# A minibinder for a bacterial nucleotidyltransferase domain

The starting design is a 75-residue helical minibinder that lays its first helix across a bacterial polymerase beta nucleotidyltransferase domain-containing protein.

Target sequence: MFGLSEKNIESIREVFSHYNEVDSVIIYGSRAKGNYQNGSDIDLTLLGDNIKLNSCVYNIMEDLDNLDLPYSFDISIFNHIENRDLIEHIKRVGKLFYERSE

Starting binder sequence: PRSLANPRGRRLLAQYLFNFLKLKYWGIPVEEIPKEQLLADALATFRELFGNQASEAESRALVAEVVDEYRRVMQ

Predicted starting complex, target first:
């Protein structure tokens, strides 16, 4: 749900499915908490051992931009986050958005 | 690959750098963060993303724009 239609969720998940480096994606922030506004960012953090900024994250950003959705995506790599308060926030309110199937 | 001459590519890179600062300084009032610290952080991240694909002048111009916008927005 996350304030997004099922069609939009499926389209966003389809983007991630093209990247084998991405094991799962956690949504956090207002959309995970349920206190979002219509224009709220979509805050996503990627889990995986071999995610590269220039060959994976940037390409994901381009693919999400190509969907032409009226949302801004904030993409990060969870293992690169150093801010302790943010890590605790993600652990407390984060929800599984996508998981790679075997 | 990326090109700063491409307006879309430049926008997406700026977007990433802005979000990087937002996450690094999550919960920290912007007035507590020296401008030079924001510039150094954003430049280091830009170099990690883009490496040798942009001139020093191009790198610093984009970083300056991002930091100025961050300080304006996050007040």
């Amino acid at each position: 749900m996350f304030g997004l239609s099922e069609k939009n969720i499926e389209s966003i998940r389809e983007v991630f499915s093209h990247y084998n480096e991405v094991d799962s994606v956690i949504i956090y922030g207002s959309r995970a908490k349920g206190n979002y506004q219509n224009g709220s960012d979509i805050d996503l953090t990627l889990l995986g051992d071999n995610i590269k900024l220039n060959s994976c994250v940037y390409n994901i950003m381009e693919d999400l931009d190509n969907l032409d959705l009226p949302y801004s995506f904030d993409i990060s790599i969870f293992n690169h986050i150093e801010n302790r308060d943010l890590i605790e926030h993600i652990k407390r309110v984060g929800k599984l958005f996508y998981e790679r199937s075997e | 690959p990326r090109s700063l001459a491409n307006p879309r590519g430049r926008r997406l890179l700026a977007q990433y750098l802005f979000n990087f600062l937002k996450l690094k300084y999550w919960g920290i009032p912007v007035e507590e963060i020296p401008k030079e610290q924001l510039l150094a952080d954003a430049l280091a991240t830009f170099r990690e993303l883009f490496g040798n694909q942009a001139s020093e002048a191009e790198s610093r111009a984009l970083v300056a724009e991002v930091v100025d916008e961050y300080r304006r927005v996050m007040q």

None of these binders has been made or tested, so all structures and binding effects are predictions.

Leu12 and Tyr16 of the binder cover a largely hydrophobic patch formed by target Leu53, Val57, Tyr58 and Met61. On one side, binder Arg8 and Arg11 pair with target Asp65. On the other, binder Lys22 meets target Asp41 and Asp74, and binder Leu23 and Trp26 reach target Leu86. The binder's N-terminal loop rests on target Tyr58, and its second helix on target Leu53.

Each round mutates the parent sequence, meaning the best binder design so far, and is judged against it.

## The edges of the hydrophobic patch

Round 1 puts tyrosine in place of Arg2, isoleucine in place of Gln15, tyrosine in place of Lys22 and alanine in place of Lys24. The variant is predicted to bind far worse and is dropped. Position 2 loses its hydrogen bond to the backbone of target Asn54, position 15 leaves target Met61, and position 22 gives up its salt bridges. No single mutation can be assigned the loss.

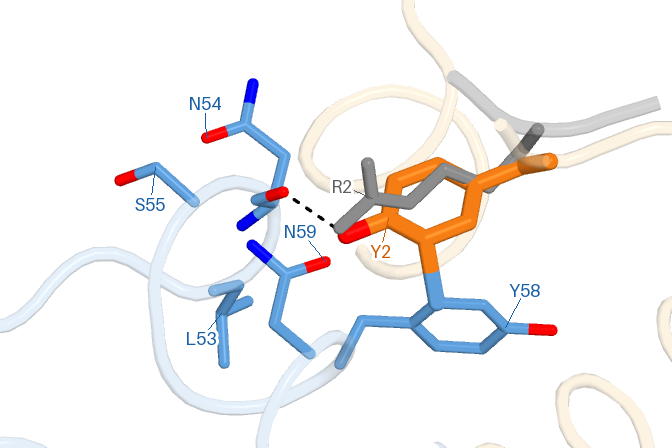
Tyrosine in place of binder Arg2 near target Asn54 and Tyr58, with the old side chain gray, the new one orange and target residues blue. Each close-up shows one of several predicted models, with close polar atoms joined by dashes; the description keeps to bonds found in a majority of the models.

Round 2 builds on the parent with tyrosine in place of Leu49. The computed binding is about equal, so the parent stays. The ring takes over the contact with target Leu53, while binder Glu48 leaves that residue and binder Tyr16 leaves target Val57. There seems to be room for bulk here, but no net reward.

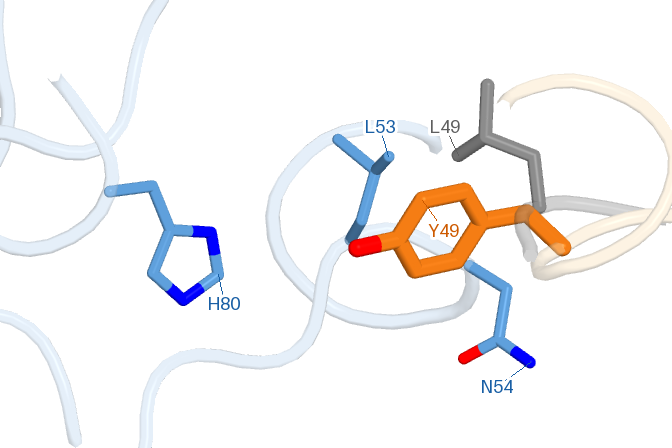
Tyrosine in place of binder Leu49, with target Leu53, Asn54 and His80.

Round 3 has serine in place of Arg11. The predicted interface is far worse, and arginine stays. Serine is short and uncharged, so the salt bridge to target Asp65 disappears, and binder Arg8 also loses its hydrogen bond to the backbone of target Glu62. As a lone mutation, this suggests that the charge pair at position 11 matters greatly.

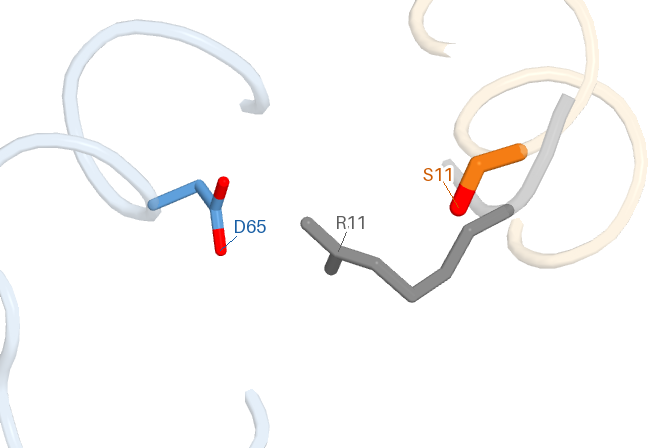
Serine in place of binder Arg11, with target Asp65.

Round 4 combines valine in place of Arg2, tyrosine in place of Gly9, histidine in place of Arg11 and tyrosine in place of Lys22. Together they hurt predicted binding and are set aside. Binder Val2 and Tyr9 lie against target Tyr58, but His11 and Tyr22 find no lasting partner. Losing Arg11 is a plausible contributor, given round 3.

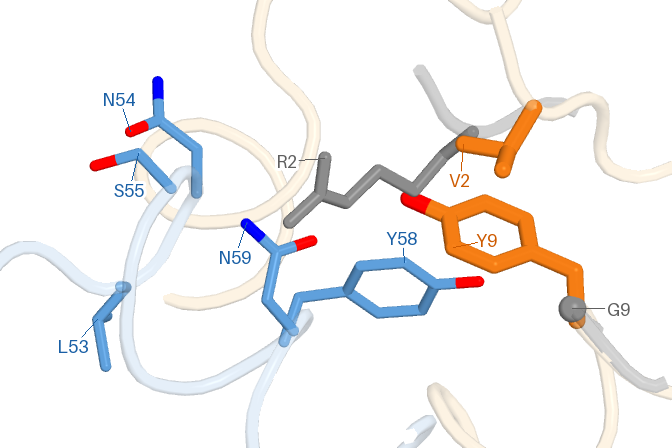
Valine in place of binder Arg2 and tyrosine in place of Gly9, near target Asn54 and Tyr58.

## The target's Asp74 strand and Tyr58 ring

Round 5 puts arginine in place of Leu23. The modelled hold on the target is firmer, and the variant becomes the parent sequence. Leucine rests only on target Leu86, whereas arginine keeps that contact, lies along target Ser76 and forms a salt bridge with target Asp74. A long aliphatic stem with a charged tip probably suits this boundary between nonpolar and acidic surface.

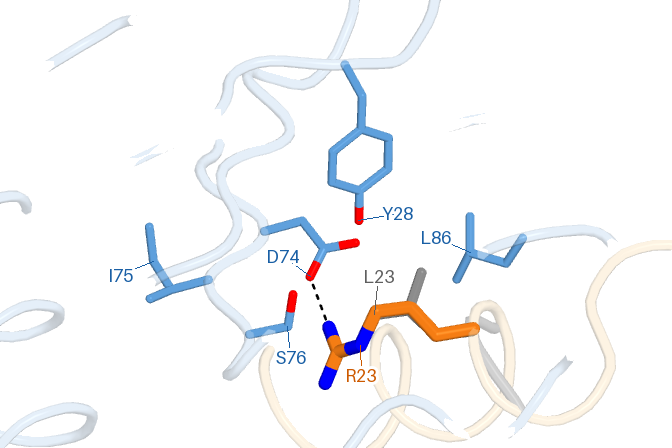
Arginine in place of binder Leu23, with target Asp74, Ser76 and Leu86.

Round 6 pairs serine in place of Arg23 with proline in place of Phe50. This form is expected to grip far less tightly and is discarded. Serine loses the bridge to target Asp74 and only grazes target Leu86. Proline gains contact with target Asn54 but may strain the binder's second helix, and binder Leu12 comes off target Met61. Either mutation could contribute.

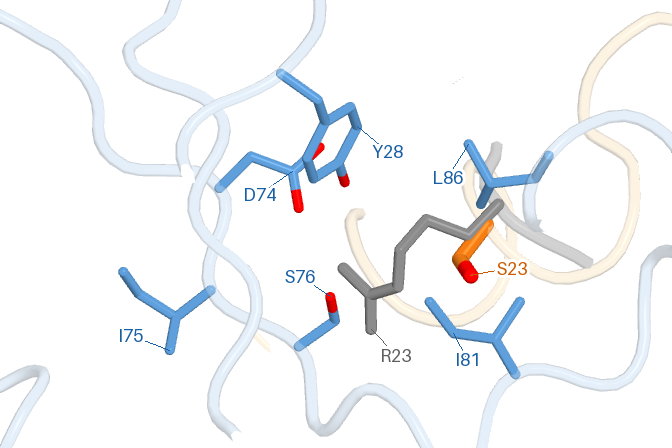
Serine in place of binder Arg23, with target Asp74, Ile81 and Leu86.

Round 7 brings valine in place of Gly9 and tyrosine in place of Leu13. The variant is predicted to bind better, and both mutations are carried forward. Binder Leu13 has no stable partner, whereas Tyr13 settles against target Tyr58. Val9 merely brushes that ring and lacks glycine's backbone hydrogen bond to it. The aromatic contact is an appealing explanation, though neither mutation is tried alone.

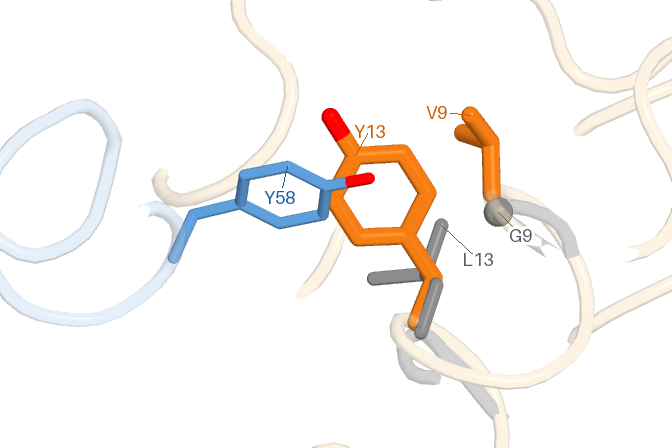
Tyrosine in place of binder Leu13 and valine in place of Gly9, with target Tyr58.

Round 8 starts from this parent with glycine in place of Arg23. It is computed to be the weaker binder, so arginine remains. Without a side chain, the position loses target Asp74 and Ser76 and scarcely reaches target Leu86. Glycine also tends to loosen helices, but leucine's result suggests that arginine's own contacts count.

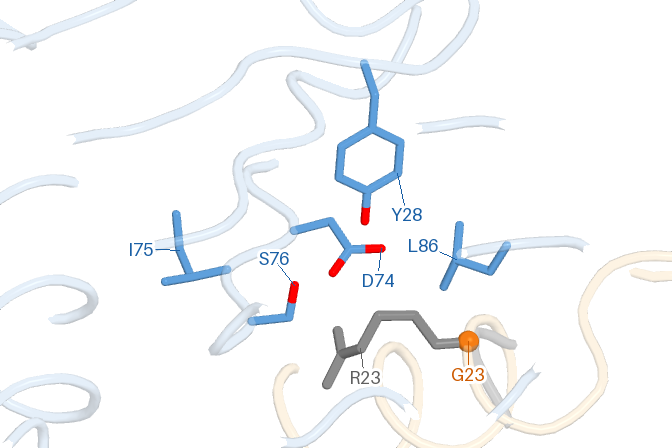
Glycine in place of binder Arg23, with target Asp74, Ser76 and Leu86.

## The rim and the outward faces

Round 9 has glutamine in place of Arg8. The predicted interface is about as good as the parent's, which is retained. Glutamine gives up target Glu62 and the salt bridge to target Asp65, but hydrogen bonds to Asp65 and neighboring Asn66. A neutral polar group appears sufficient here. The Glu62 bond also looks dispensable, which points back to Arg11's own bridge in round 3.

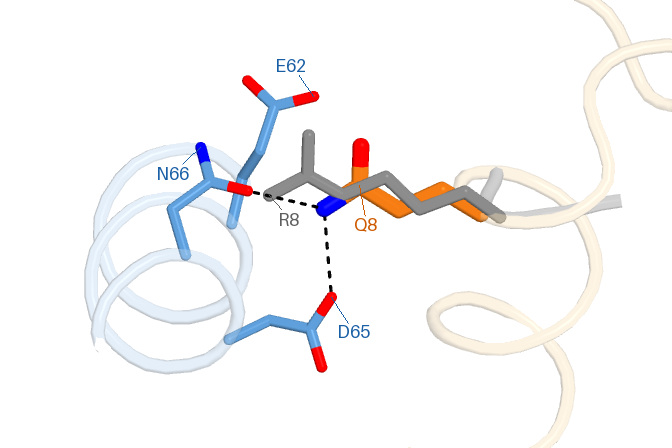
Glutamine in place of binder Arg8, with target Glu62, Asp65 and Asn66.

Round 10 puts threonine in place of Leu49. It makes little difference to modelled binding and is not adopted. The smaller side chain still touches target Leu53. Binder Phe50 gains contact with target Asn54 and Tyr58 while binder Tyr16 and Glu48 shed some packing, and these shifts may offset one another.

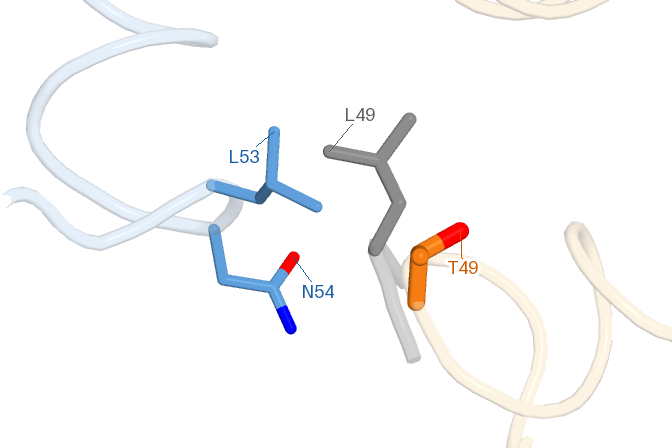
Threonine in place of binder Leu49, with target Leu53 and Asn54.

Round 11 pairs alanine in place of Pro34 with arginine in place of Ala64. The predicted hold is neither appreciably firmer nor looser, and the parent stands. These binder positions, in a loop and the third helix, make no sustained contact with the target before or after, which probably explains the indifference.

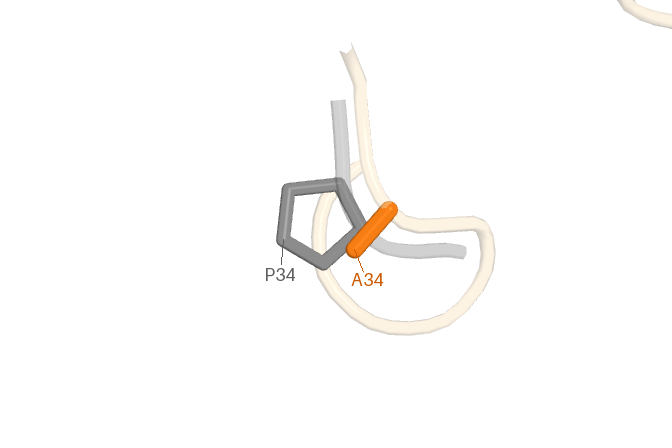
Alanine in place of binder Pro34, with no target residue near enough to draw.

## From target Met61 to the Leu86 helix

Round 12 combines tyrosine in place of Arg2, methionine in place of both Arg11 and Leu12, and phenylalanine in place of Gln15. This form is expected to grip much less tightly and is dropped. Both methionines lose target Asp65, and Tyr2 loses the bond to target Asn54. Binder Gln15, by now hydrogen bonded to the backbone of target Phe73, gives way to a ring leaning on target Ser72 and Phe73. Removing Arg11 could explain much of the decline.

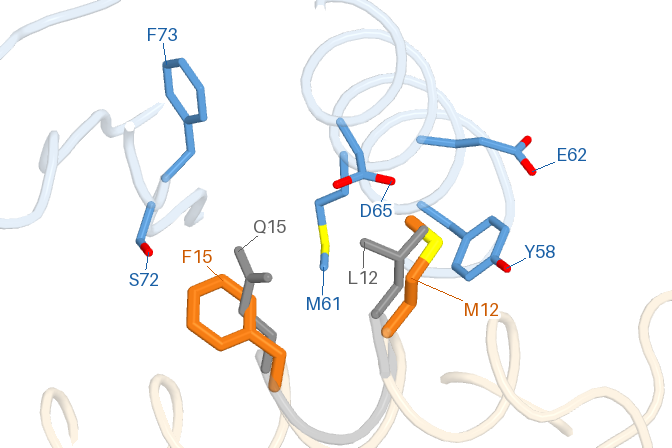
Methionine in place of binder Leu12 and phenylalanine in place of Gln15, with target Met61, Asp65 and Phe73.

Round 13 brings phenylalanine in place of Leu12 and lysine in place of Leu49. The variant is predicted to bind far worse, and neither mutation is kept. Phe12 retains target Tyr58 and Met61 but loses Glu62 and Asp65, and binder Tyr16 lifts off target Val57 and Met61. Lys49 still meets target Leu53. The ring may be too bulky for the center of the interface, although the lysine cannot be ruled out.

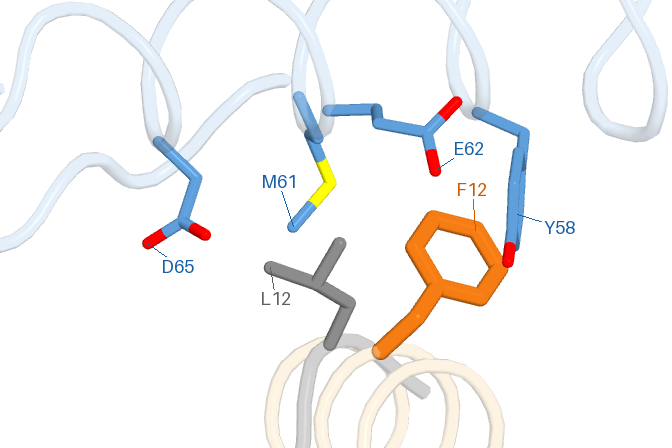
Phenylalanine in place of binder Leu12, with target Tyr58, Met61, Glu62 and Asp65.

Round 14 builds on the parent with glutamine in place of Arg8, tyrosine in place of Trp26, methionine in place of Leu49 and aspartate in place of Phe50. It is computed to be the stronger binder and becomes the parent sequence. Gln8 bonds as in round 9, where it makes no clear difference alone. Tyr26 keeps target Asn83, Asp85 and Leu86 but loses His89, Met49 stays on target Leu53, and position 50 has no regular partner either way. Binder Lys22 even loses its bridge to target Asp74. The contacts do not explain the gain.

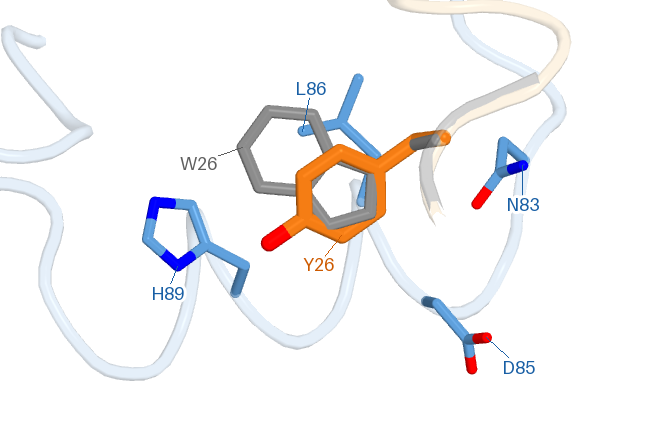
Tyrosine in place of binder Trp26, with target Asn83, Asp85, Leu86 and His89.

## Between target Asn54 and Asp41

Round 15 has phenylalanine in place of Arg2 and serine in place of Asn19. The predicted interface is worse, so the parent stays. Phe2 loses both the hydrogen bond to the backbone of target Asn54 and the contact with target Tyr58, while Ser19 still sits against target Asp74. The contacts make position 2 the likelier cause.

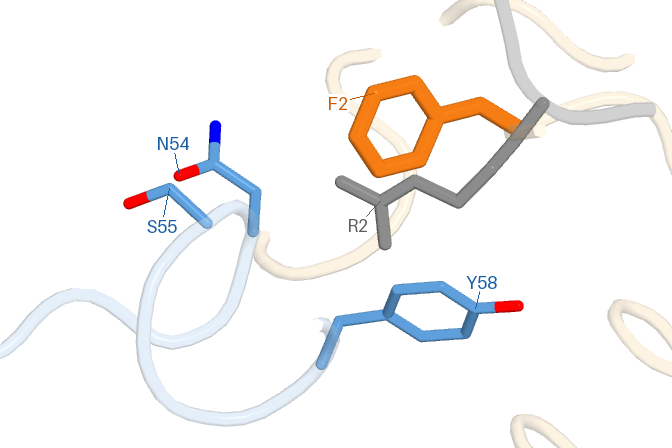
Phenylalanine in place of binder Arg2, with target Asn54, Ser55 and Tyr58.

Round 16 combines asparagine in place of Val9, alanine in place of Leu12, glutamate in place of Tyr16 and phenylalanine in place of Tyr25. The set badly hurts predicted binding and is discarded. Ala12 no longer reaches the target, and Glu16 only skims target Met61 and Ile75. Positions 9 and 25 have little contact to lose, but binder Arg2 and Gln8 forfeit hydrogen bonds. Uncovering the hydrophobic patch and placing a charge beside it probably unseats the helix.

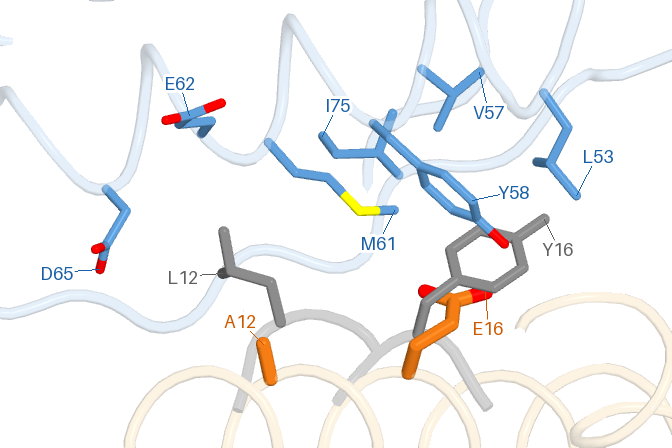
Glutamate in place of binder Tyr16 and alanine in place of Leu12, with target Leu53, Val57, Tyr58 and Met61.

Round 17 pairs serine in place of Asn19 with methionine in place of Lys22. The modelled hold is about as firm as before, and the parent is retained. Ser19 has only glancing contact with target Asp74, and Met22 loses the salt bridge to target Asp41. Neither original side chain seems essential in this background, which strengthens the suspicion on position 2 in round 15.

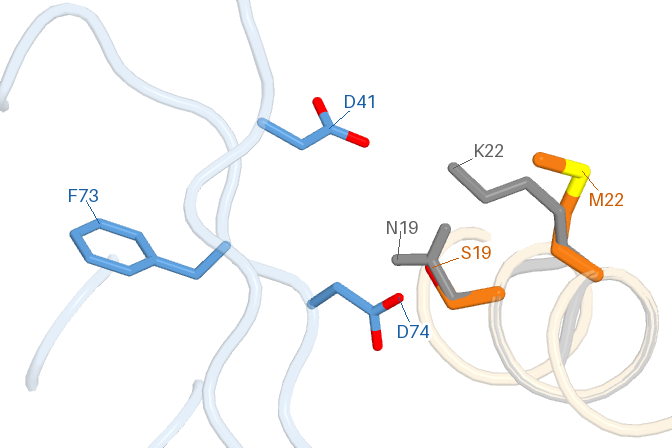
Serine in place of binder Asn19 and methionine in place of Lys22, with target Asp41, Phe73 and Asp74.

Round 18 brings threonine in place of Lys22 and glutamine in place of Met49. This form is expected to grip less tightly and is not kept. Thr22 loses target Asp41, while Gln49 trades target Leu53 for packing and a hydrogen bond at target Tyr58. Binder Glu48 leaves Leu53 too. Since round 17 tolerates losing the Asp41 bridge, the lost cover on Leu53 may matter more, though threonine also suits helices less well than methionine.

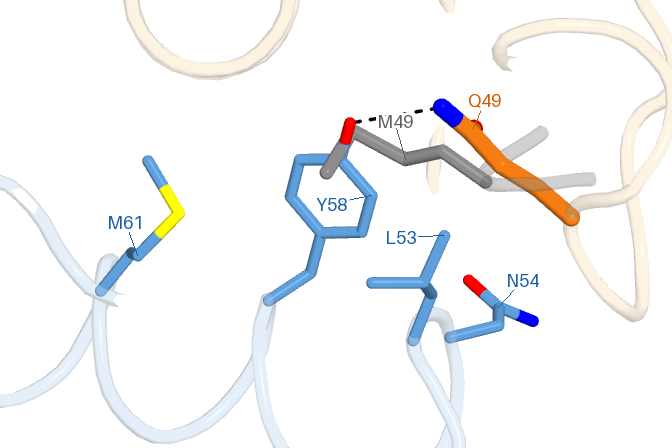
Glutamine in place of binder Met49, with target Leu53, Asn54, Tyr58 and Met61.

## The interface as a whole

The best design is the round 14 variant, predicted to bind far better than the start, with a confidently modelled interface. It carries Arg23 from round 5, Val9 and Tyr13 from round 7, and Gln8, Tyr26, Met49 and Asp50 from round 14.

Final binder sequence: PRSLANPQVRRLYAQYLFNFLKRKYYGIPVEEIPKEQLLADALATFREMDGNQASEAESRALVAEVVDEYRRVMQ

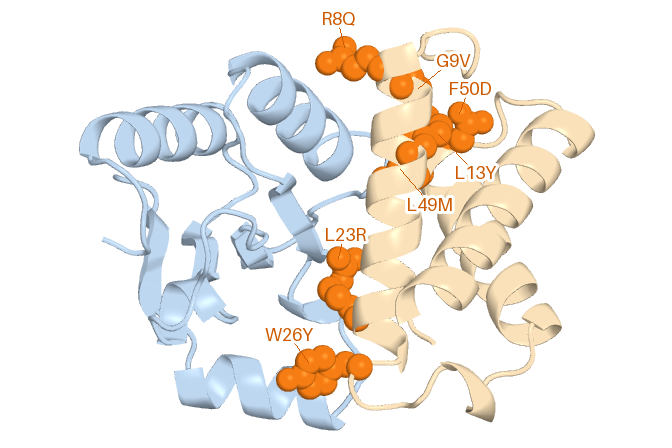
The final complex, with the target pale blue, the binder pale orange and side chains that differ from the start as orange spheres.

The predictions favor a helix with a hydrophobic center flanked by arginines. The clearest evidence, from single mutations, supports binder Arg11 facing target Asp65 and binder Arg23 spanning target Asp74, Ser76 and Leu86. Combined mutations suggest leucine at binder position 12 and tyrosines at 13 and 16 over the patch around target Tyr58 and Met61, with arginine at position 2 along its edge.

There is more latitude at binder position 8, which accepts arginine or glutamine, at 26, where both aromatic residues tried reach target Leu86, and at 19 and 22. Position 49 accepts several uncharged side chains that stay on target Leu53. The predictions argue against small residues at 11 or 23 and, less directly, against shrinking or enlarging Leu12, an acid at 16, and proline in the second helix.